The target is VacJ from Phaeodactylibacter.

Target sequence: MAKRKTLNRALLIVTPKQPFYDWVDEVFAGREVDVMDECWTGLIDQDWEIKEVERFLKANYAMIFEDLLEGMCSFPEFWPEHRSWILFNQWFDWHYSSMVWDFLPDKRIRREAY

Starting binder: MFLFFLLFLKMDRKEKIRALFLFAEQLHKDGAHLKDIKRVVNQFLFLLDPDGGENHERFIKSFIRYLERRDRRNQ

In silico complex, binder last:
């Protein structure tokens, strides 16, 4: 009897690069704070290939950038001012996985308001 | 403390947050518990950004863990 199931989604993962960590150092004025190596993650269409994922990112990178910045510092005065697609790719890597396993298939997944 | 308060009011928000780091570090050096420092820092951040609500938790957590590690290194 299977104790896990797949979802009809893929997982998009956005991972910070050195410029993001350099920015954290600037925010904390050189203090060696712990930066949790947390990624931005999002459920996307299971059938998307690289072109669809890039299109999605080009349409949504500004929101994703802000999510990552806010995760470390919720004061926009510290954020980079010109958050372009080019800057996004300098600060972050991204990849996706077409297989997402649900190990609690009998427990309802709820969508919570943000 | 009165003079610090007057200077603090004249700072922009970025400067106030950096002054808060120094204040929290001094409280820690003076023996305040990290839980109490966390509470005070959270209250200050709420005063600086009432609309931010609970969005400061990760920011505060990162700074408090820094204080904990700094204390261990200095011993």
């Amino acid at each position: 009897m299977a104790k896990r199931k797949t979802l009809n989604r893929a997982l998009l993962i956005v991972t910070p690069k050195q410029p993001f960590y350099d920015w954290v150092d600037e925010v904390f004025a050189g203090r060696e704070v712990d930066v949790m190596d947390e990624c931005w993650t999002g459920l996307i269409d299971q059938d998307w290939e690289i072109k669809e994922v890039e299109r999605f990112l080009k349409a949504n990178y500004a929101m994703i950038f802000e999510d990552l910045l806010e995760g470390m510092c919720s004061f926009p005065e510290f954020w980079p001012e010109h958050r372009s697609w080019i800057l996004f790719n300098q600060w972050f890597d991204w990849h996706y996985s077409s297989m997402v396993w649900d190990f609690l298939p009998d427990k309802r997944i709820r969508r919570e308001a943000y | 403390m009165f003079l610090f308060f007057l200077l603090f009011l004249k700072m922009d928000r970025k400067e106030k947050i950096r002054a808060l780091f120094l204040f929290a570090e001094q409280l820690h050096k003076d023996g305040a518990h990290l839980k109490d420092i966390k509470r005070v820092v959270n209250q200050f951040l709420f005063l600086l950004d009432p609309d931010g609500g609970e969005n400061h938790e990760r920011f505060i957590k990162s700074f408090i863990r820094y204080l904990e590690r700094r204390d261990r290194r200095n011993q």

Nothing here was tested in an assay: all structures and all effects on binding are a model's predictions.

Round 1 makes p.Glu25Gln, which is predicted to impair binding relative to the parent, the best design so far. Glu25, on the binder's second helix, forms a salt bridge with target Arg31, and the variant has no reliable bound pose. Glutamine keeps the shape but drops the charge, so the charge is probably what counts.

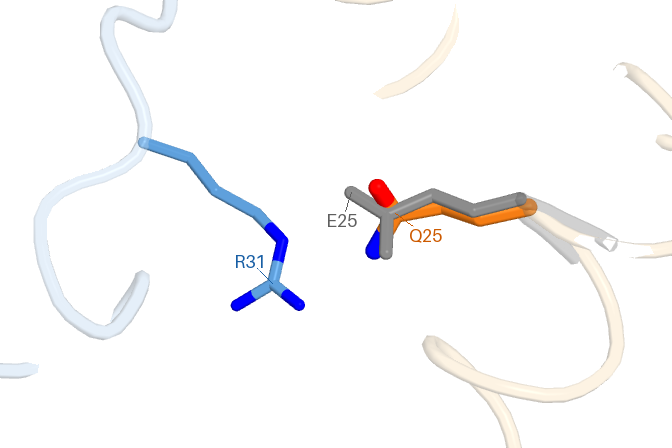
p.Glu25Gln beside target Arg31, laid onto the parent's pose, with the old side chain gray, the new one orange and target residues blue. Dashes in these pictures mark polar contacts in a single prediction; the description keeps to bonds found in a majority of the models.

In round 2, p.Asp49Glu is predicted to be strongly deleterious. Asp49 lies in the binder loop after helix 3 and rests against target Phe75. With glutamate, the model cannot place the binder with confidence. The charge is unchanged, which suggests that the longer side chain fits this loop poorly.

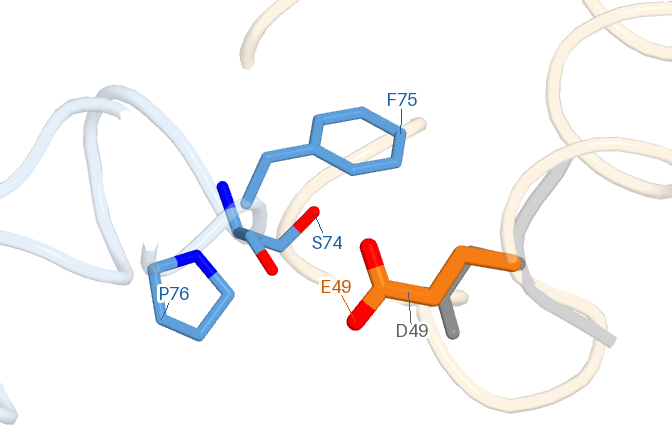
p.Asp49Glu on the parent's pose, with target Ser74, Phe75 and Pro76.

Round 3 tries p.Lys14Pro and is predicted to impair binding severely. Binder Lys14, in helix 2, packs against target Phe78, whereas the variant finds no dependable pose. Proline lacks the long carbon chain that can lie along an aromatic ring, and it may also distort the helix.

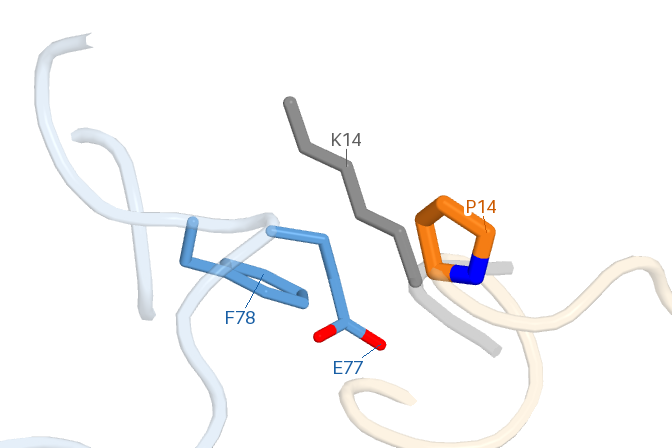
p.Lys14Pro with target Glu77 and Phe78.

The round 4 mutation, p.Arg58Met, is predicted to be highly deleterious. From binder helix 4, Arg58 pairs with target Glu38 and leans on Gly71. Methionine leaves the pose uncertain. It offers length without charge, so a likely cost is the lost attraction to an acidic part of the target.

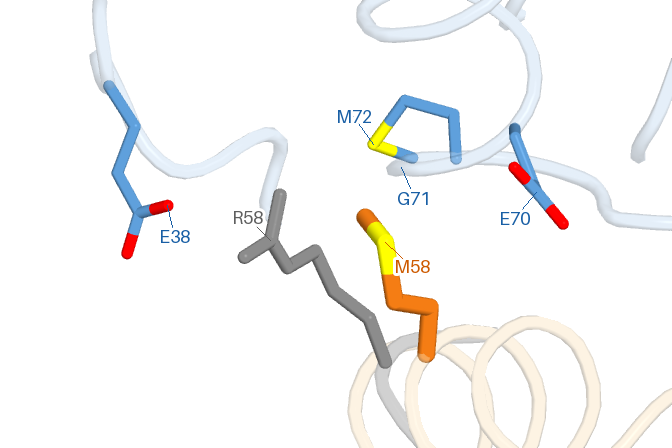
p.Arg58Met on the parent's pose, with target Glu38, Glu70, Gly71 and Met72.

Round 5 brings p.Ile17Val, predicted to be neutral. Both side chains reach from helix 2 to target Phe75 and Phe78, so isoleucine's extra methyl group seems dispensable. The starting design remains the parent.

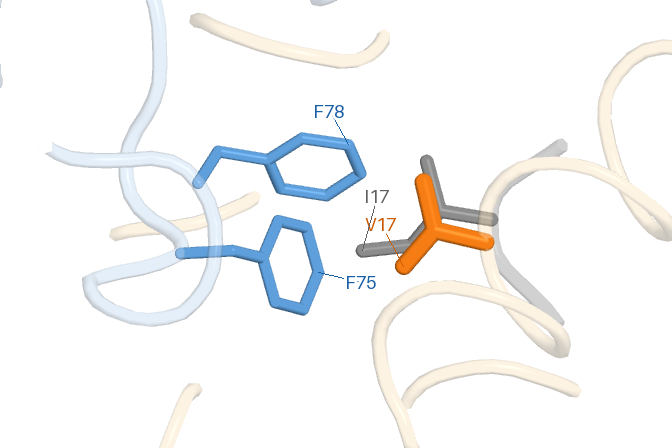
p.Ile17Val with target Phe75 and Phe78.

In round 6, p.Leu48Ile is predicted to improve binding. Leu48, in binder helix 3, has no consistent contact with the target, while isoleucine just grazes target Phe75. Binder His56 also gains packing against target Ser74. The direct contact is faint, so the shifted branch may act by settling its neighbours. This variant becomes the parent.

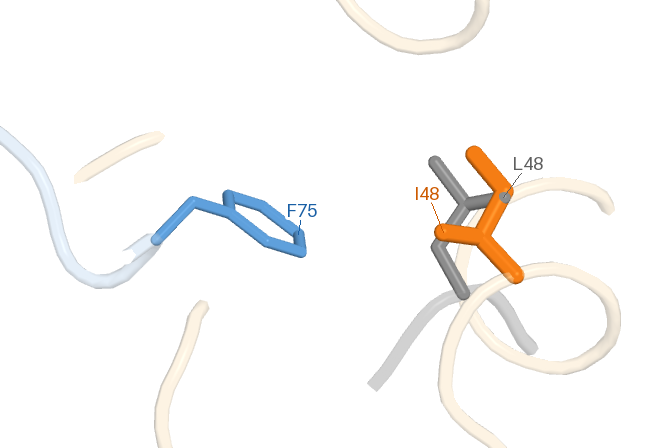
p.Leu48Ile with target Phe75.

Round 7 introduces p.Asn55Arg, and the mutation is predicted to be strongly deleterious. In this parent, Asn55 on helix 4 only brushes target Ser74, yet with arginine no convincing complex forms. So light a contact does not explain the result, though the long, charged side chain may be hard to accommodate.

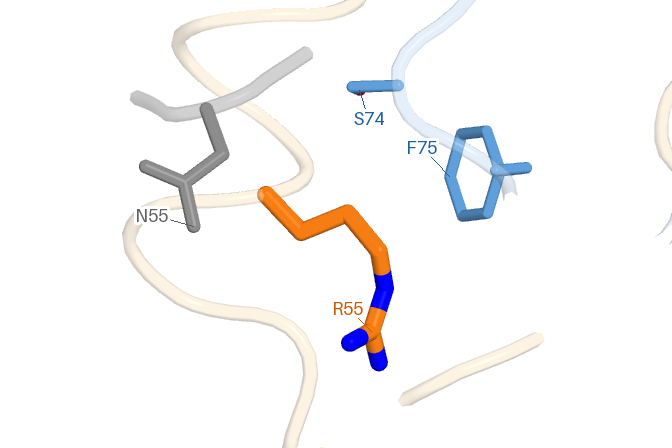
p.Asn55Arg with target Ser74 and Phe75.

With p.Phe63Ala, round 8 is predicted to impair binding greatly. Phe63, on binder helix 4, lies against target Arg31, and the alanine variant has no trustworthy pose. An aromatic face suits arginine's flat, charged end. Removing the ring takes that away and may also leave a cavity in the binder.

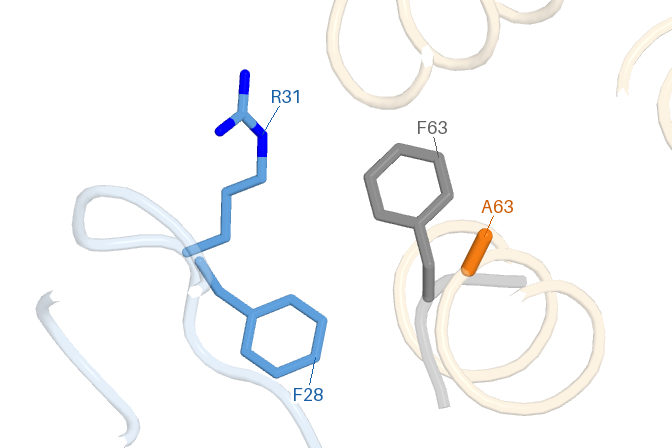
p.Phe63Ala on the parent's pose, with target Phe28 and Arg31.

Round 9 combines p.Ile17Val + p.Arg69Lys, a pair predicted to be beneficial. Val17 still contacts target Phe75 and Phe78. On helix 4, Lys69 keeps arginine's salt bridge and packing with target Asp34 but gives up its hydrogen bond to the backbone of Glu32. Binder Ile48 now packs properly on Phe75. The earlier neutral prediction for valine points toward lysine or the combination, but lysine is never tried alone. Both mutations pass into the new parent.

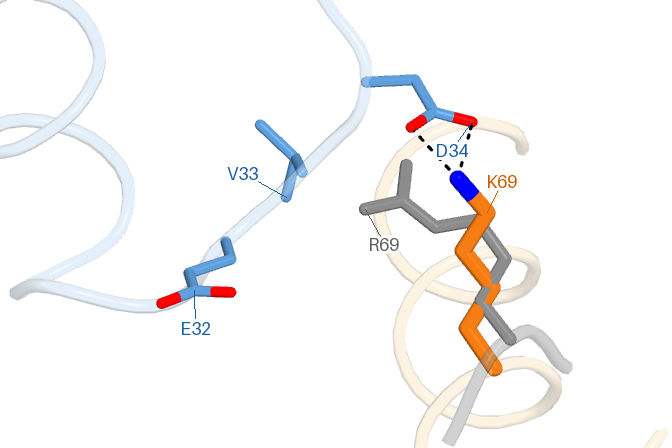
p.Arg69Lys with target Glu32, Val33 and Asp34.

In round 10, p.Tyr66Gln is predicted to be very deleterious. Tyr66 extends from binder helix 4 across the target loop residues Arg31, Glu32 and Val33. Glutamine yields no well-defined pose, presumably because a narrow polar side chain cannot cover the loop as a broad ring does.

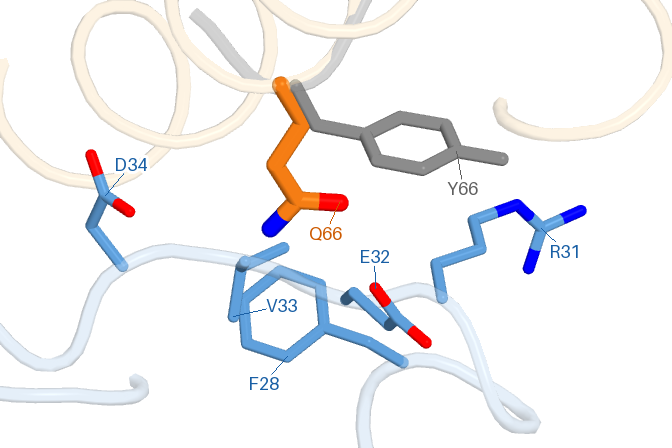
p.Tyr66Gln on the parent's pose, with target Phe28, Arg31, Glu32, Val33 and Asp34.

Round 11 tests p.Phe63Leu, which is predicted to impair binding sharply. The parent's ring packs against target Arg31, and leucine, like alanine, leaves the binder without a settled position. Hydrophobicity alone appears insufficient here: the size or flatness of phenylalanine seems to matter.

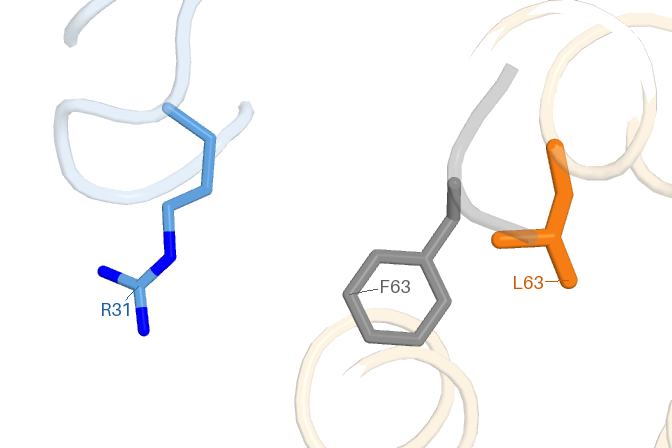
p.Phe63Leu with target Arg31.

Next, in round 12, p.Ser62Ile is predicted to improve binding. Ser62, on helix 4, makes only glancing contact with target Phe28, Val33, Asp34 and Met36. Isoleucine packs against Phe28, Val33 and Met72. It probably fills a hydrophobic hollow for which serine is too small and polar. The mutation is carried forward.

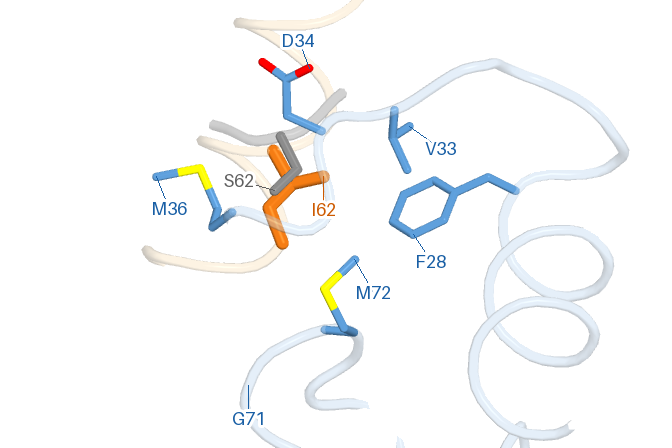
p.Ser62Ile with target Phe28, Val33, Asp34, Met36, Gly71 and Met72.

Round 13 pairs p.Phe59Tyr + p.Tyr66Glu, together predicted to be strongly deleterious. Binder Phe59, on helix 4, sits among target Val27, Phe28, Cys73 and Phe75, while Tyr66 covers Arg31 to Val33. The variant cannot be placed reliably. A hydroxyl in a nonpolar pocket could be costly, as could swapping a ring for an acid near target Glu32, and this round cannot separate the two.

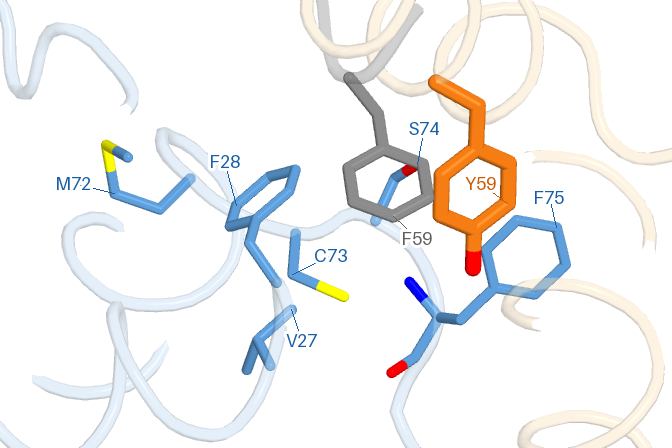
p.Phe59Tyr on the parent's pose, with target Val27, Phe28, Met72, Cys73, Ser74 and Phe75.

In round 14, p.Val17Ser + p.Ile62Glu is predicted to impair binding heavily. In the parent, Val17 meets target Phe75 and Phe78, and Ile62 meets Phe28, Val33 and Met72. The variant has no credible pose. Each mutation puts a polar group against a hydrophobic surface, so either or both may be responsible.

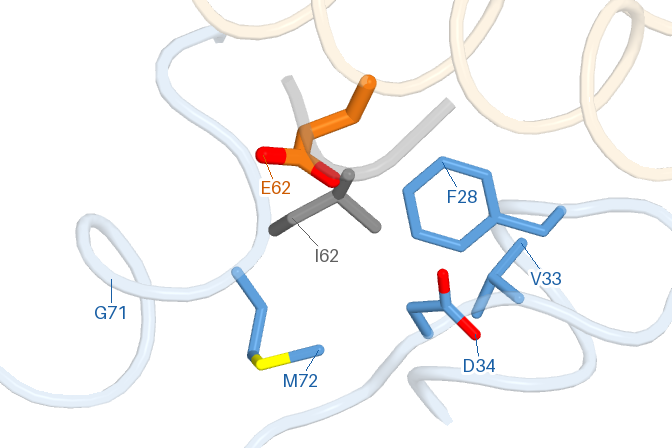
p.Ile62Glu with target Phe28, Val33, Asp34, Gly71 and Met72.

For round 15, p.Lys14Ile + p.Tyr66Glu is predicted to be severely deleterious. The mutations replace the lysine lying on target Phe78 and the tyrosine spanning Arg31 to Val33, and the pose becomes uncertain. Since glutamine at position 66 was already poorly tolerated, losing the ring could be enough, and little can be concluded about Ile14.

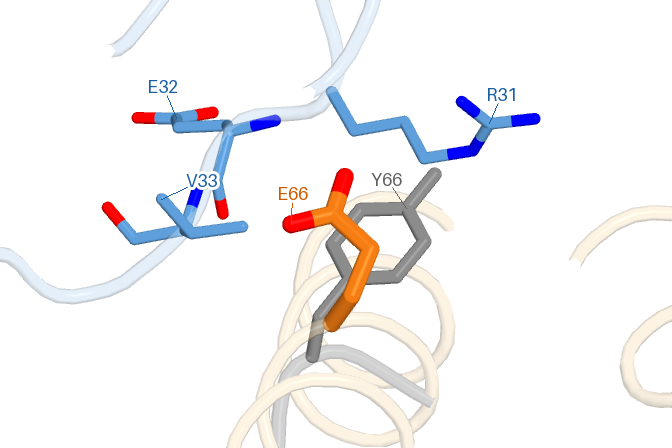
p.Tyr66Glu on the parent's pose, with target Arg31, Glu32 and Val33.

Round 16 makes p.Phe59Met and is predicted to impair binding markedly. Methionine retains contact with target Cys73 and Phe75 but no longer reaches Val27 or Phe28. Binder His56 loses its hydrogen bond to Ser74 and its packing on Ser74 and Phe75. New contacts from binder Arg13 and Asp49 to Phe75, and from Lys14 to Glu77, do not compensate. The phenyl ring seems to bridge two stretches of the target in a way methionine cannot.

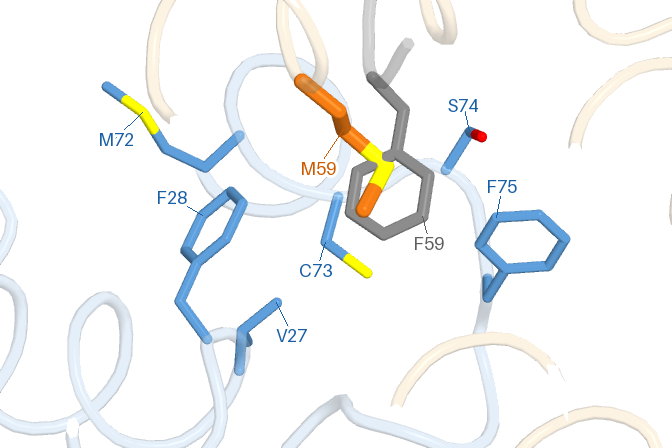
p.Phe59Met with target Val27, Phe28, Met72, Cys73, Ser74 and Phe75.

The mutation in round 17, p.Asn55His, is predicted to be neutral. Binder Asn55 lightly touches target Glu70 and Ser74. Histidine packs on Glu70 and hydrogen-bonds to both Glu70 and the backbone of Ser74. It fits where arginine apparently does not, but the added bonds bring no predicted gain, perhaps because they merely replace bonds to water. The parent keeps asparagine.

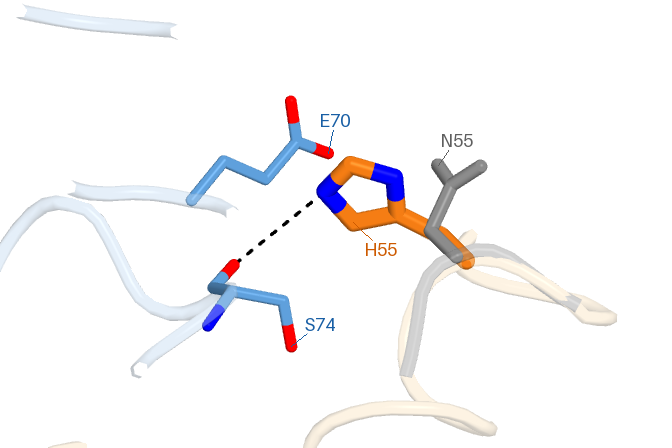
p.Asn55His with target Glu70 and Ser74.

In round 18, p.His56Ile + p.Phe59Trp is predicted to be highly deleterious. On helix 4, Ile56 still packs on target Phe75 but loses histidine's hydrogen bond and packing with Ser74. Trp59 keeps Phe28 and Phe75 while losing Val27 and Cys73. Binder Tyr66 also slips off target Glu32, although Asn55 gains a hydrogen bond and packing with Glu70. The missing polar group, the oversized ring or both could account for the result.

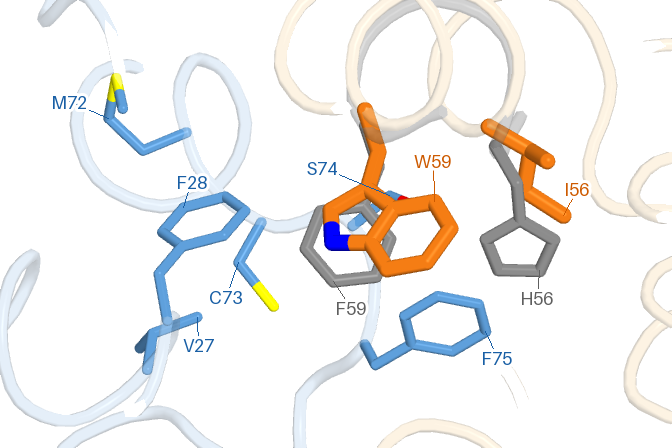
p.Phe59Trp and p.His56Ile with target Val27, Phe28, Met72, Cys73, Ser74 and Phe75.

The best design is the round 12 variant, carrying p.Ile17Val + p.Leu48Ile + p.Ser62Ile + p.Arg69Lys. It is predicted to bind far better than the starting design, and its interface is modelled with confidence.

Final binder: MFLFFLLFLKMDRKEKVRALFLFAEQLHKDGAHLKDIKRVVNQFLFLIDPDGGENHERFIKIFIRYLEKRDRRNQ

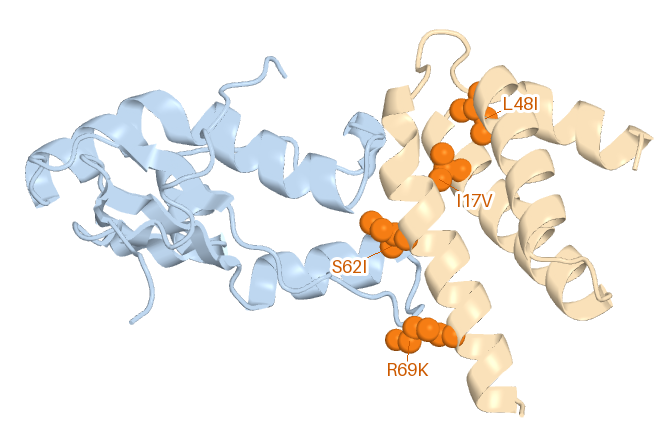
The final complex, with the target pale blue, the binder pale orange and the side chains that differ from the start as orange spheres.

Against this target, the predictions favor close hydrophobic packing around Phe28, Phe75 and Phe78. Binder position 59 does best with phenylalanine, which spans target Val27, Phe28, Cys73 and Phe75. Position 62 favors isoleucine against Phe28, Val33 and Met72. Isoleucine at 48 and either valine or isoleucine at 17 suit Phe75, with Lys14 alongside Phe78. Phe63 and Tyr66 are best kept as rings, the latter covering the target's Arg31 loop.

Around this core, the predictions favor complementary charges: binder Glu25 against target Arg31, Arg13 against Glu77, Arg65 and Lys69 against Asp34, and Arg73 against Glu32. The binder's His56 bonds to target Ser74, and its Arg18 to the backbone of Glu26 and Val27. Arg13, Arg18, Arg65 and Arg73 were never varied, so their value rests on modelled contacts alone. Position 55 accepts asparagine or histidine.

The predictions argue against removing the charge at 25 or 58, removing the ring at 59, 63 or 66, and placing proline at 14, glutamate at 49 or arginine at 55. Serine at 17, glutamate at 62, isoleucine at 14 or 56, and tyrosine or tryptophan at 59 are also suspect, though each appears only alongside another mutation.